Substitutions in a minibinder against ribulose-phosphate 3-epimerase

The surface covered by the binder, on ribulose-phosphate 3-epimerase from Dictyostelia, consisted of exposed strand edges flanked by helices and loops. The starting design, a 64-residue minibinder, paired its second and fourth strands with these edges and laid its helix against a helix near the target's N-terminus. Nothing was measured in a lab, and every structure and effect described here was computed.

Target sequence: MVSNPELMIDDFKNAGANSITFHIEVTEERGITQSVIDKIKAYGMQVAISVKPKTPIESIFPYVKDLDFVLIMTVEPGFGGQSFMSEMMTKVSTLRRKYPNLNIQVDGGLDIKTIEPAAAAGANVVVAGSALFRPDQNPKDTIQFFKDTINKHSPNWK

Starting design: RRRLRVDPGALVLGNDDDDDDDARSVLLSVDADDDDEPEFIAVFPPSAEDSVRELARRLNAREQ

Modelled complex:
């Protein structure tokens, strides 16, 4: 946990960041979650919160109105490889039911097999790391499949 | 001790009708000292890659 997160926010802005996501656990026990949100917005960056797997999704509800998106991590920290935590999809669907227009981002373990459950739960933004794209594959096909899958489900949220 | 990691080829894909040759983003992750769990993630445009790498080098060296 950073002892002074305001210094990191300055560094990110100065390097050209468009957005900052932080885990609520970094800030909430210290009572600074709202002040961190306010500072990121004051710099003109987008702001998002994520939660660790064991933290209830309800912990972020008071802040959602001030966020540009929410991040749900779908891979356990410290585990290598491609594990996808399908149980995290309950958090996604809870957010989508409560906030029909919220941007919900998922990160970790996403591929052709796992994008469908994420989109069905209500995620509309997907992060895919560079390791997803093997040298012998055409990444445009994978990108298009992800987009098509998300678009198949997004009409159901409105 | 925190560790900063750069992923210069991450894709951030939404459901907007975007143009595609720049779904790519540069991610800078700040991990907690005692595990690989990120505490912060910052997203940068691709044009910032060199600045992000320099920032990561500088901050990682200070945390040594």
């Amino acid at each position: 946990m950073v002892s002074n997160p305001e210094l990191m926010i300055d560094d990110f802005k100065n390097a050209g960041a468009n957005s900052i996501t932080f885990h609520i656990e970094v800030t909430e026990e210290r009572g600074i979650t709202q002040s961190v949100i306010d500072k990121i917005k004051a710099y003109g960056m987008q702001v998002a919160i994520s939660v660790k797997p064991k933290t209830p999704i309800e912990s972020i509800f008071p802040y959602v109105k001030d966020l540009d998106f929410v991040l749900i991590m779908t891979v356990e920290p410290g585990f290598g490889g491609q594990s996808f935590m399908s149980e995290m999809m309950t958090k996604v669907s809870t957010l989508r039911r409560k906030y029909p227009n919220l941007n919900i981002q998922v990160d970790g373990g996403l591929d052709i097999k796992t994008i469908e459950p994420a989109a069905a739960a209500g995620a509309n933004v997907v992060v895919a790391g560079s390791a997803l794209f093997r040298p012998d594959q055409n990444p445009k096909d994978t990108i298009q499949f992800f987009k098509d899958t998300i678009n198949k489900h997004s009409p159901n949220w409105k | 001790r925190r560790r900063l990691r750069v992923d210069p080829g991450a894709l951030v894909l939404g459901n907007d009708d975007d143009d595609d040759d720049d779904a790519r983003s540069v991610l800078l992750s700040v991990d907690a000292d005692d595990d690989d769990e990120p505490e912060f993630i910052a997203v940068f445009p691709p044009s910032a890659e060199d600045s992000v790498r320099e920032l990561a080098r500088r901050l990682n060296a200070r945390e040594q």

Each step was made on the working design, the best up to that point, and substitutions always refer to binder positions.

The first step was D18->N/L27->Y/I41->L/V43->P. Loop residue D18 grazed target K147, and L27, in the third strand, grazed target V127. In the fourth strand, I41 formed backbone hydrogen bonds with target T21, and V43 with target N18 and S19. The variant's predicted hold on the target was far weaker, and it was dropped. It could not be placed reliably. Proline has no backbone NH to donate, so P43 may have broken the strand pairing, although it was not tested alone.

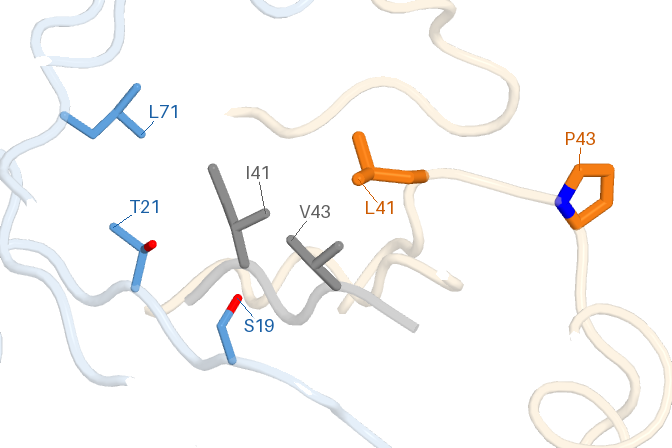
I41->L/V43->P laid onto the earlier pose near target S19, T21 and L71, with old side chains gray, new ones orange and target residues blue. Dashes in these pictures mark polar contacts in a single prediction; the text follows the consensus of the predictions, so the two can differ.

Next came L28->S/E39->P. L28, in the third strand, rested on target F12, while E39, in the fourth, paired its backbone with target H23 and touched V26. Compared with the working design, this binder showed a large loss of predicted affinity and was discarded. No trustworthy pose emerged. Serine would leave the phenylalanine less covered, and proline could disrupt the pairing, so either might have been responsible.

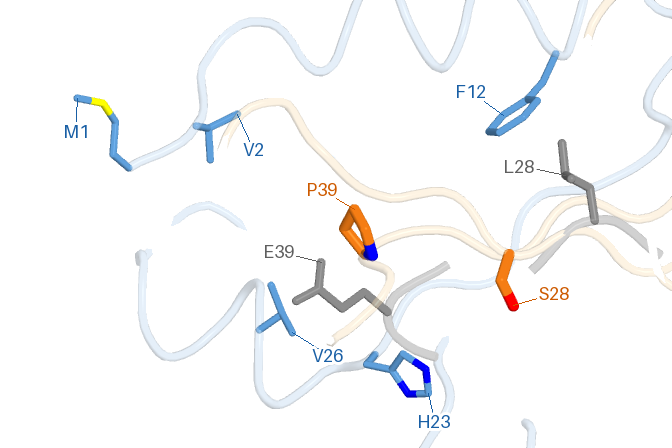
E39->P/L28->S with target F12, H23 and V26.

In N15->L/L55->F, the old loop asparagine had a backbone bond to target N124 and lay against I150, and the helix leucine touched target D11 and F12. The complex was predicted to be less stable, and the pair was not kept. L15 lost the backbone bond and met target F69, N103 and V125 instead. F55 kept the same neighbors, but the salt bridge from binder R58 to target D11 disappeared. The new hydrophobic contacts apparently did not repay the lost polar ones.

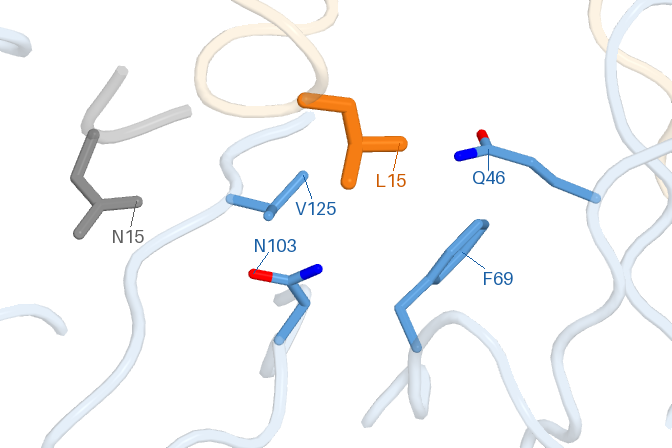
N15->L with target F69, N103 and V125, the old binder laid onto the new pose.

R5->T/L13->I followed. R5, in the first strand, had no lasting target contact. L13, in the second, paired with target V126 and leaned on I143 and F146. The modelled grip became much stronger, and this became the working design. I13 kept those contacts and also reached target K147, to which binder D17 gained a backbone hydrogen bond. T5 stayed clear of the target. Both new residues are beta-branched and favor strands, so either or both may have steadied the sheet.

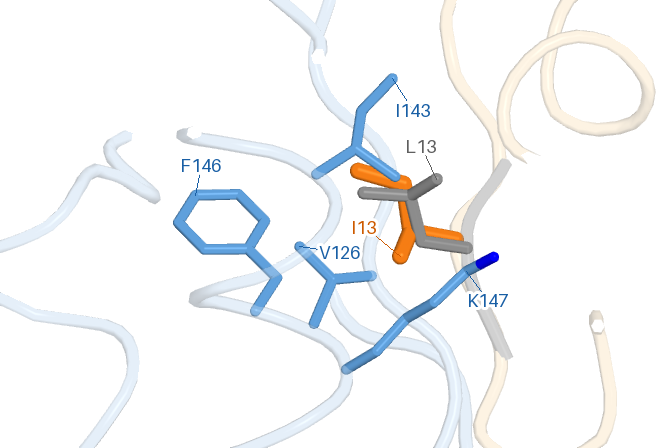
L13->I with target V126, I143, F146 and K147.

The next step was D35->M/P38->Y/A48->W/L55->R. In a loop, D35 brushed target V26, and P38 sat on target V26 and T27. In the helix, A48 brushed target A15, and L55 lay against target D11 and F12. Predicted affinity fell far below that of the working design, which was retained. No dependable pose was available to explain this, though the bulky rings might have crowded the interface, and arginine would be an awkward cover for target F12.

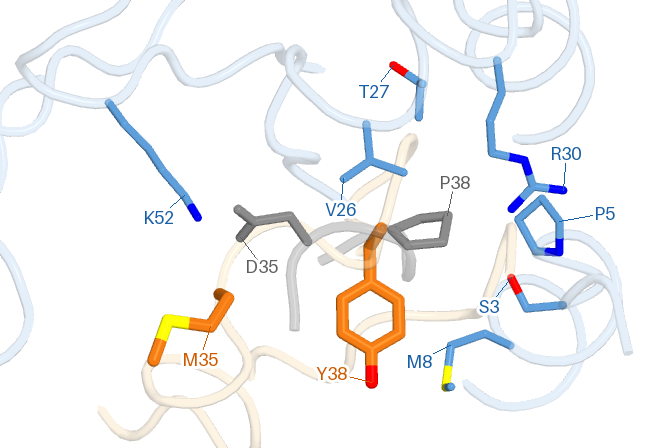
P38->Y/D35->M laid onto the earlier pose near target V26, T27 and R30.

G9->P/L11->R/E39->Y/F40->L touched both paired strands. Loop residue G9 skimmed target S130, and L11 paired with target A128 while contacting F133 and I143. E39 paired with target H23 and formed a salt bridge with K52, and F40 nestled among target P5, M8, F12, I20 and F22. The complex was expected to be much less stable, and the set was rejected. P9 met target F133, but R11 left that ring and brought its positive charge near target K147. Y39 gave up the salt bridge, and L40 no longer reached target P5 or M8. The backbone pairing at 11 and 39 survived, suggesting that poorer side-chain fit was to blame.

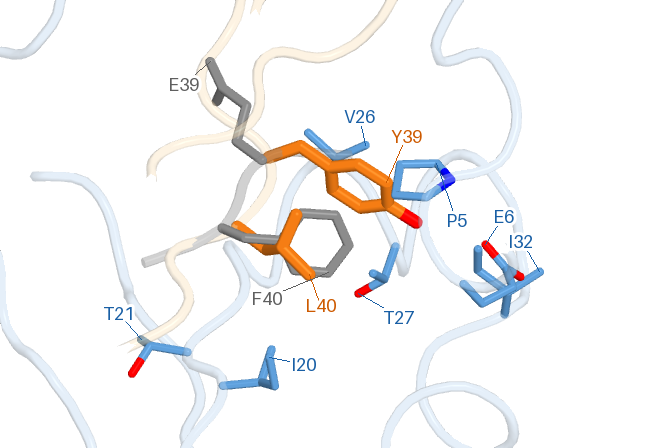
F40->L/E39->Y with target P5, I20, T21 and V26.

Then came L11->F/S29->R/F40->W/V43->T. L11 and F40 occupied the hydrophobic sites just described, S29 in the third strand had no consistent partner, and V43 paired with target N18 and S19. The variant's computed hold was stronger, and all four substitutions were carried forward. F11 extended to target P139, R29 formed a salt bridge with target D107, W40 additionally reached target I9 and V36, and T43 preserved the pairing. Larger rings probably filled both sites better, but their share could not be separated from that of the new charge pair.

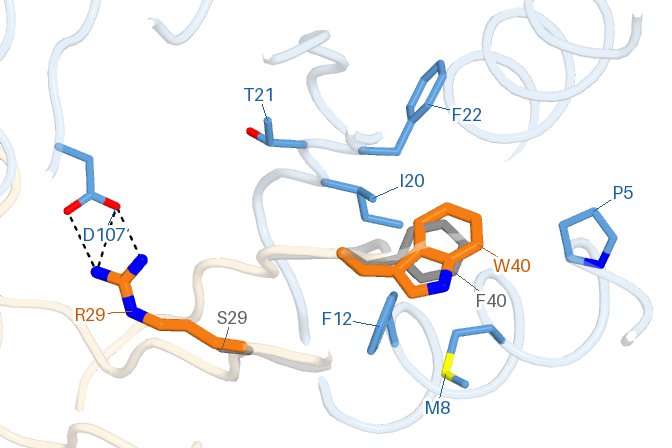
F40->W/S29->R with target M8, F12, I20, F22 and D107.

D20->L/A48->K replaced a loop aspartate that grazed target K140, I143 and K147 and a helix alanine that grazed target A15. Predicted affinity was essentially unchanged, and the working design stayed. L20 settled against target P139 and I143, and K48 against target G16, while binder N15 lost its backbone bond to target N124. These peripheral gains may have been too small to matter, or offset by the loss.

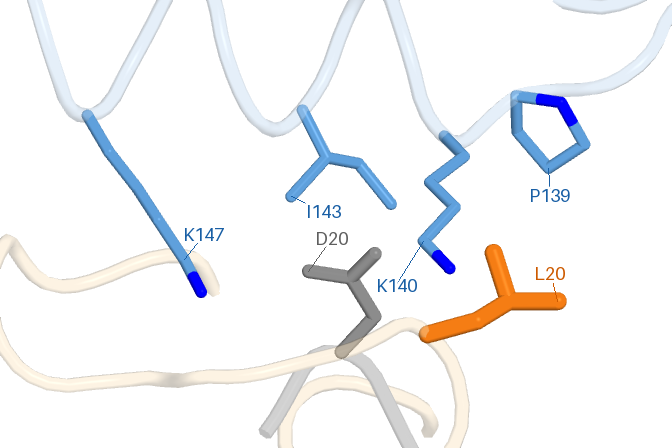
D20->L with target P139, K140, I143 and K147.

In I13->T/D31->H, the isoleucine had paired with target V126 and contacted I143, F146 and K147, while the third-strand aspartate lay against target P77 and G78. The modelled complex was less stable and was set aside. The binder shifted: T13 touched target V125, H31 lost contact, and binder A10 replaced F11 as the partner of target A128. Threonine is also beta-branched, so the slip suggested that position 13 needed hydrophobic bulk as well, although H31 may have contributed.

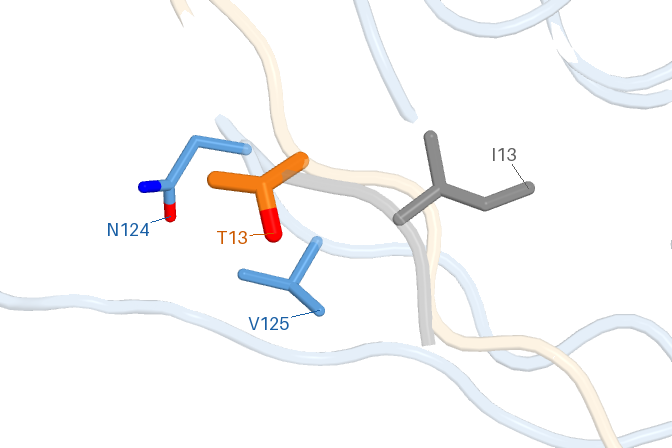
I13->T with target N124 and V125, the old binder laid onto the new pose.

V12->I/P38->I altered a second-strand valine in light contact with target Q105 and V125 to V127, and the loop proline on target V26. The predicted hold was about the same, so neither was adopted. I12 remained marginal, while I38 touched target P5 and T27 as well as V26. Both sites seemed to tolerate isoleucine without profiting from it.

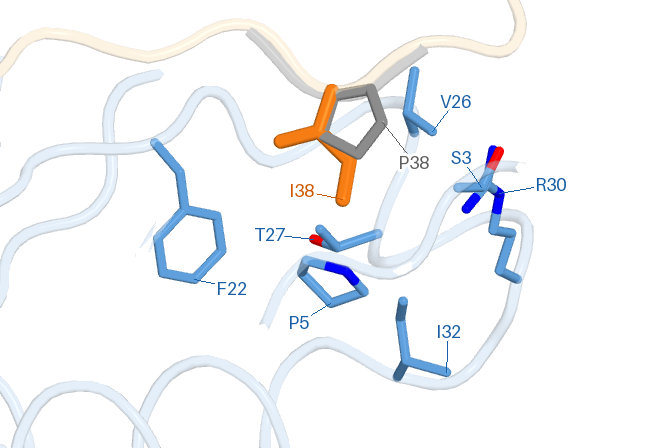
P38->I with target P5, V26 and T27.

D7->E/R29->K conserved both charges. D7, in the first strand, hydrogen-bonded to target S130, including its backbone, and R29 bridged to target D107. Relative to the working design, the binder lost predicted affinity and was not kept. K29 maintained the salt bridge, but E7 no longer engaged the target. The longer glutamate probably overshot a site suited to aspartate, though a cost from lysine could not be excluded.

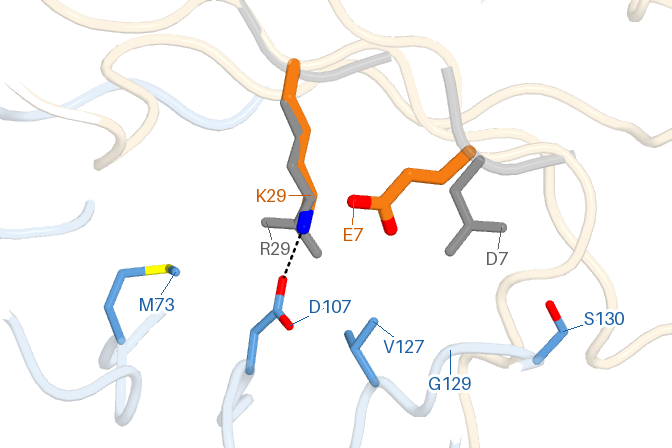
R29->K/D7->E with target D107, G129 and S130.

R3->D/P38->E followed. R3, in the first strand, lay against target F79, and P38 against target V26. The complex was computed to be far less stable, and the pair was dropped. D3 lost contact, while E38 left V26 for target H23, P77 and K52. Binder N15 also lost a hydrogen bond to target N151. Adding acids to an already acidic binder may have distorted its loop, but the contacts did not clearly account for so large a fall.

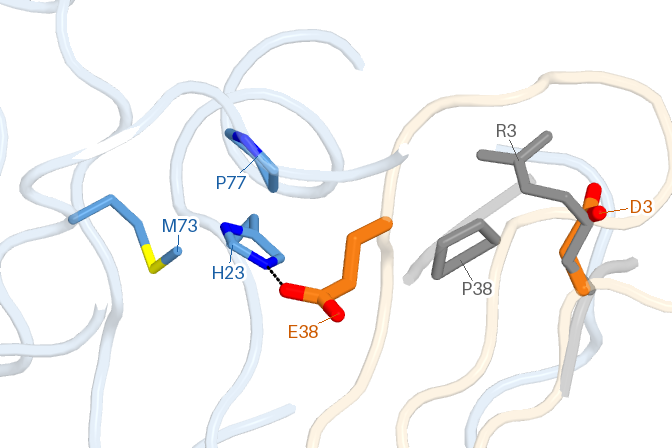
P38->E/R3->D with target H23, M73 and P77, the old binder laid onto the new pose.

Next was D20->S/E37->R/S51->T/L59->R. In the loops, D20 skimmed target K140, I143 and K147, and E37 hydrogen-bonded to target S3. In the helix, S51 touched target A15 and L59 touched target M8. The expected hold was weaker, and the working design stood. S20 lost contact, T51 stayed on A15, R37 moved beside target H23, K52 and P53, and R59 traded M8 for a salt bridge with target D11. Binder D7 also let go of target S130. These losses, and a positive charge beside target K52, plausibly outweighed the new bridge.

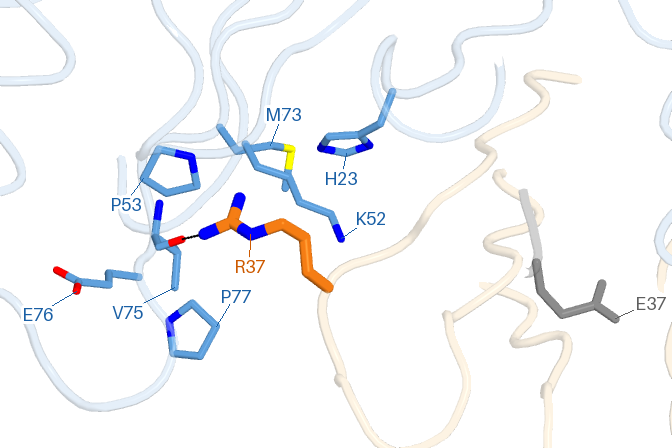
E37->R with target H23, K52 and P53, the old binder laid onto the new pose.

I13->L/D17->S restored the original leucine, replacing the isoleucine that contacted target I143, F146 and K147, and changed a loop aspartate that by then had no stable partner. Predicted affinity dropped below the working design's, and the variant was discarded. L13 kept its pairing with target V126 but lost target K147, which S17 only brushed, and binder F11 lost target P139. This supported a preference for isoleucine at 13, without isolating it.

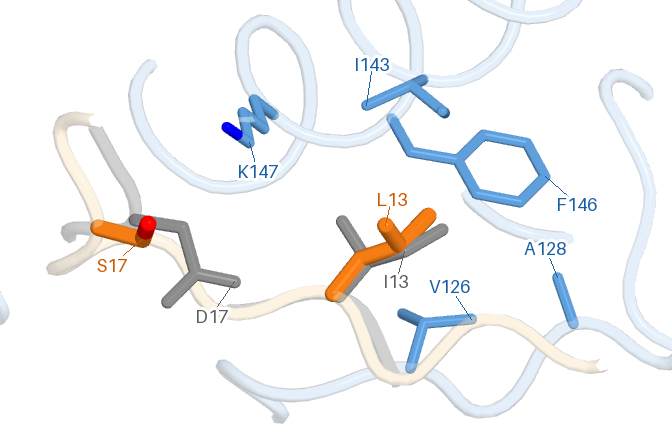
I13->L/D17->S with target V126, I143, F146 and K147.

In D36->N/E37->Q/F44->M/P45->E, loop residue D36 had grazed target V2, V26 and R30, and E37 had bonded to target S3. F44, in the fourth strand, covered target A15, G16 and A17, and the adjacent P45 grazed target G16 and N18. The modelled complex was much less stable and was rejected. N36 and Q37 moved toward target P77, M44 retained only target A17, and E45 just brushed target N18. Losing the flat ring and rigid proline may have loosened one end of the strand while the loop rearranged at the other.

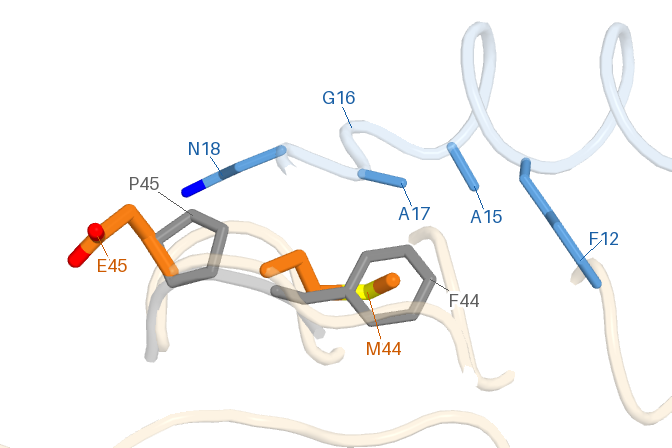
F44->M/P45->E with target A15, G16, A17 and N18.

R3->K/R62->I replaced the arginine on target F79 and a helix arginine bridging to target D11. The predicted hold was effectively unchanged, and the pair was not adopted. Neither new residue held onto the target, suggesting that these arginine contacts were dispensable.

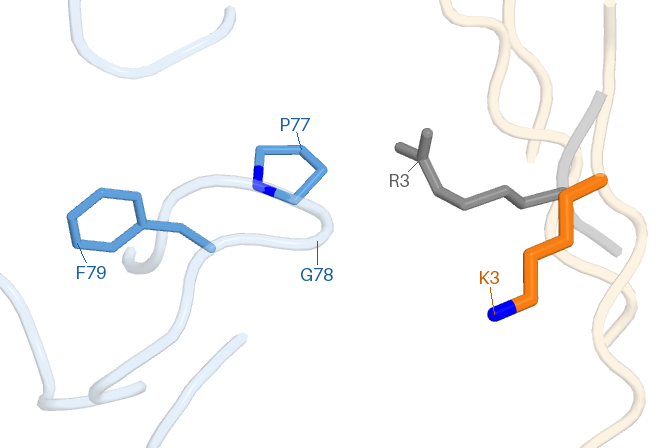
R3->K with target P77, G78 and F79.

The best design overall combined R5->T/L13->I with L11->F/S29->R/F40->W/V43->T. It was predicted to bind far better than the start, with a confidently modelled interface.

Final design: RRRLTVDPGAFVIGNDDDDDDDARSVLLRVDADDDDEPEWIATFPPSAEDSVRELARRLNAREQ

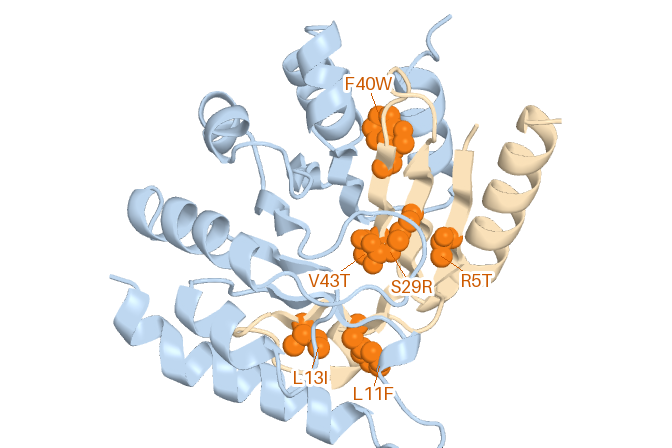
The final complex, with the target pale blue, the binder pale orange and side chains that differ from the start as orange spheres.

Although no substitution was tested alone, the predictions favored a binder that paired along both target edges: positions 11, 13 and 15 with target A128, V126 and N124, and positions 39, 41 and 43 with target H23, T21, S19 and N18. On that frame they favored phenylalanine at 11 and isoleucine at 13 against the target helix bearing I143, tryptophan at 40 in the pocket around target F12, I20 and F22, and phenylalanine at 44. Leucines at 28 and 55 covered target F12. The preferred polar partners were a short aspartate at 7 for target S130, asparagine at 15, arginine at 29 for target D107 and glutamate at 39 for target K52. The predictions argued against proline in the paired strands, smaller or charged residues at the hydrophobic sites, and positive charges beside target K52 or K147, and they gave little reward for extra contacts at the rim.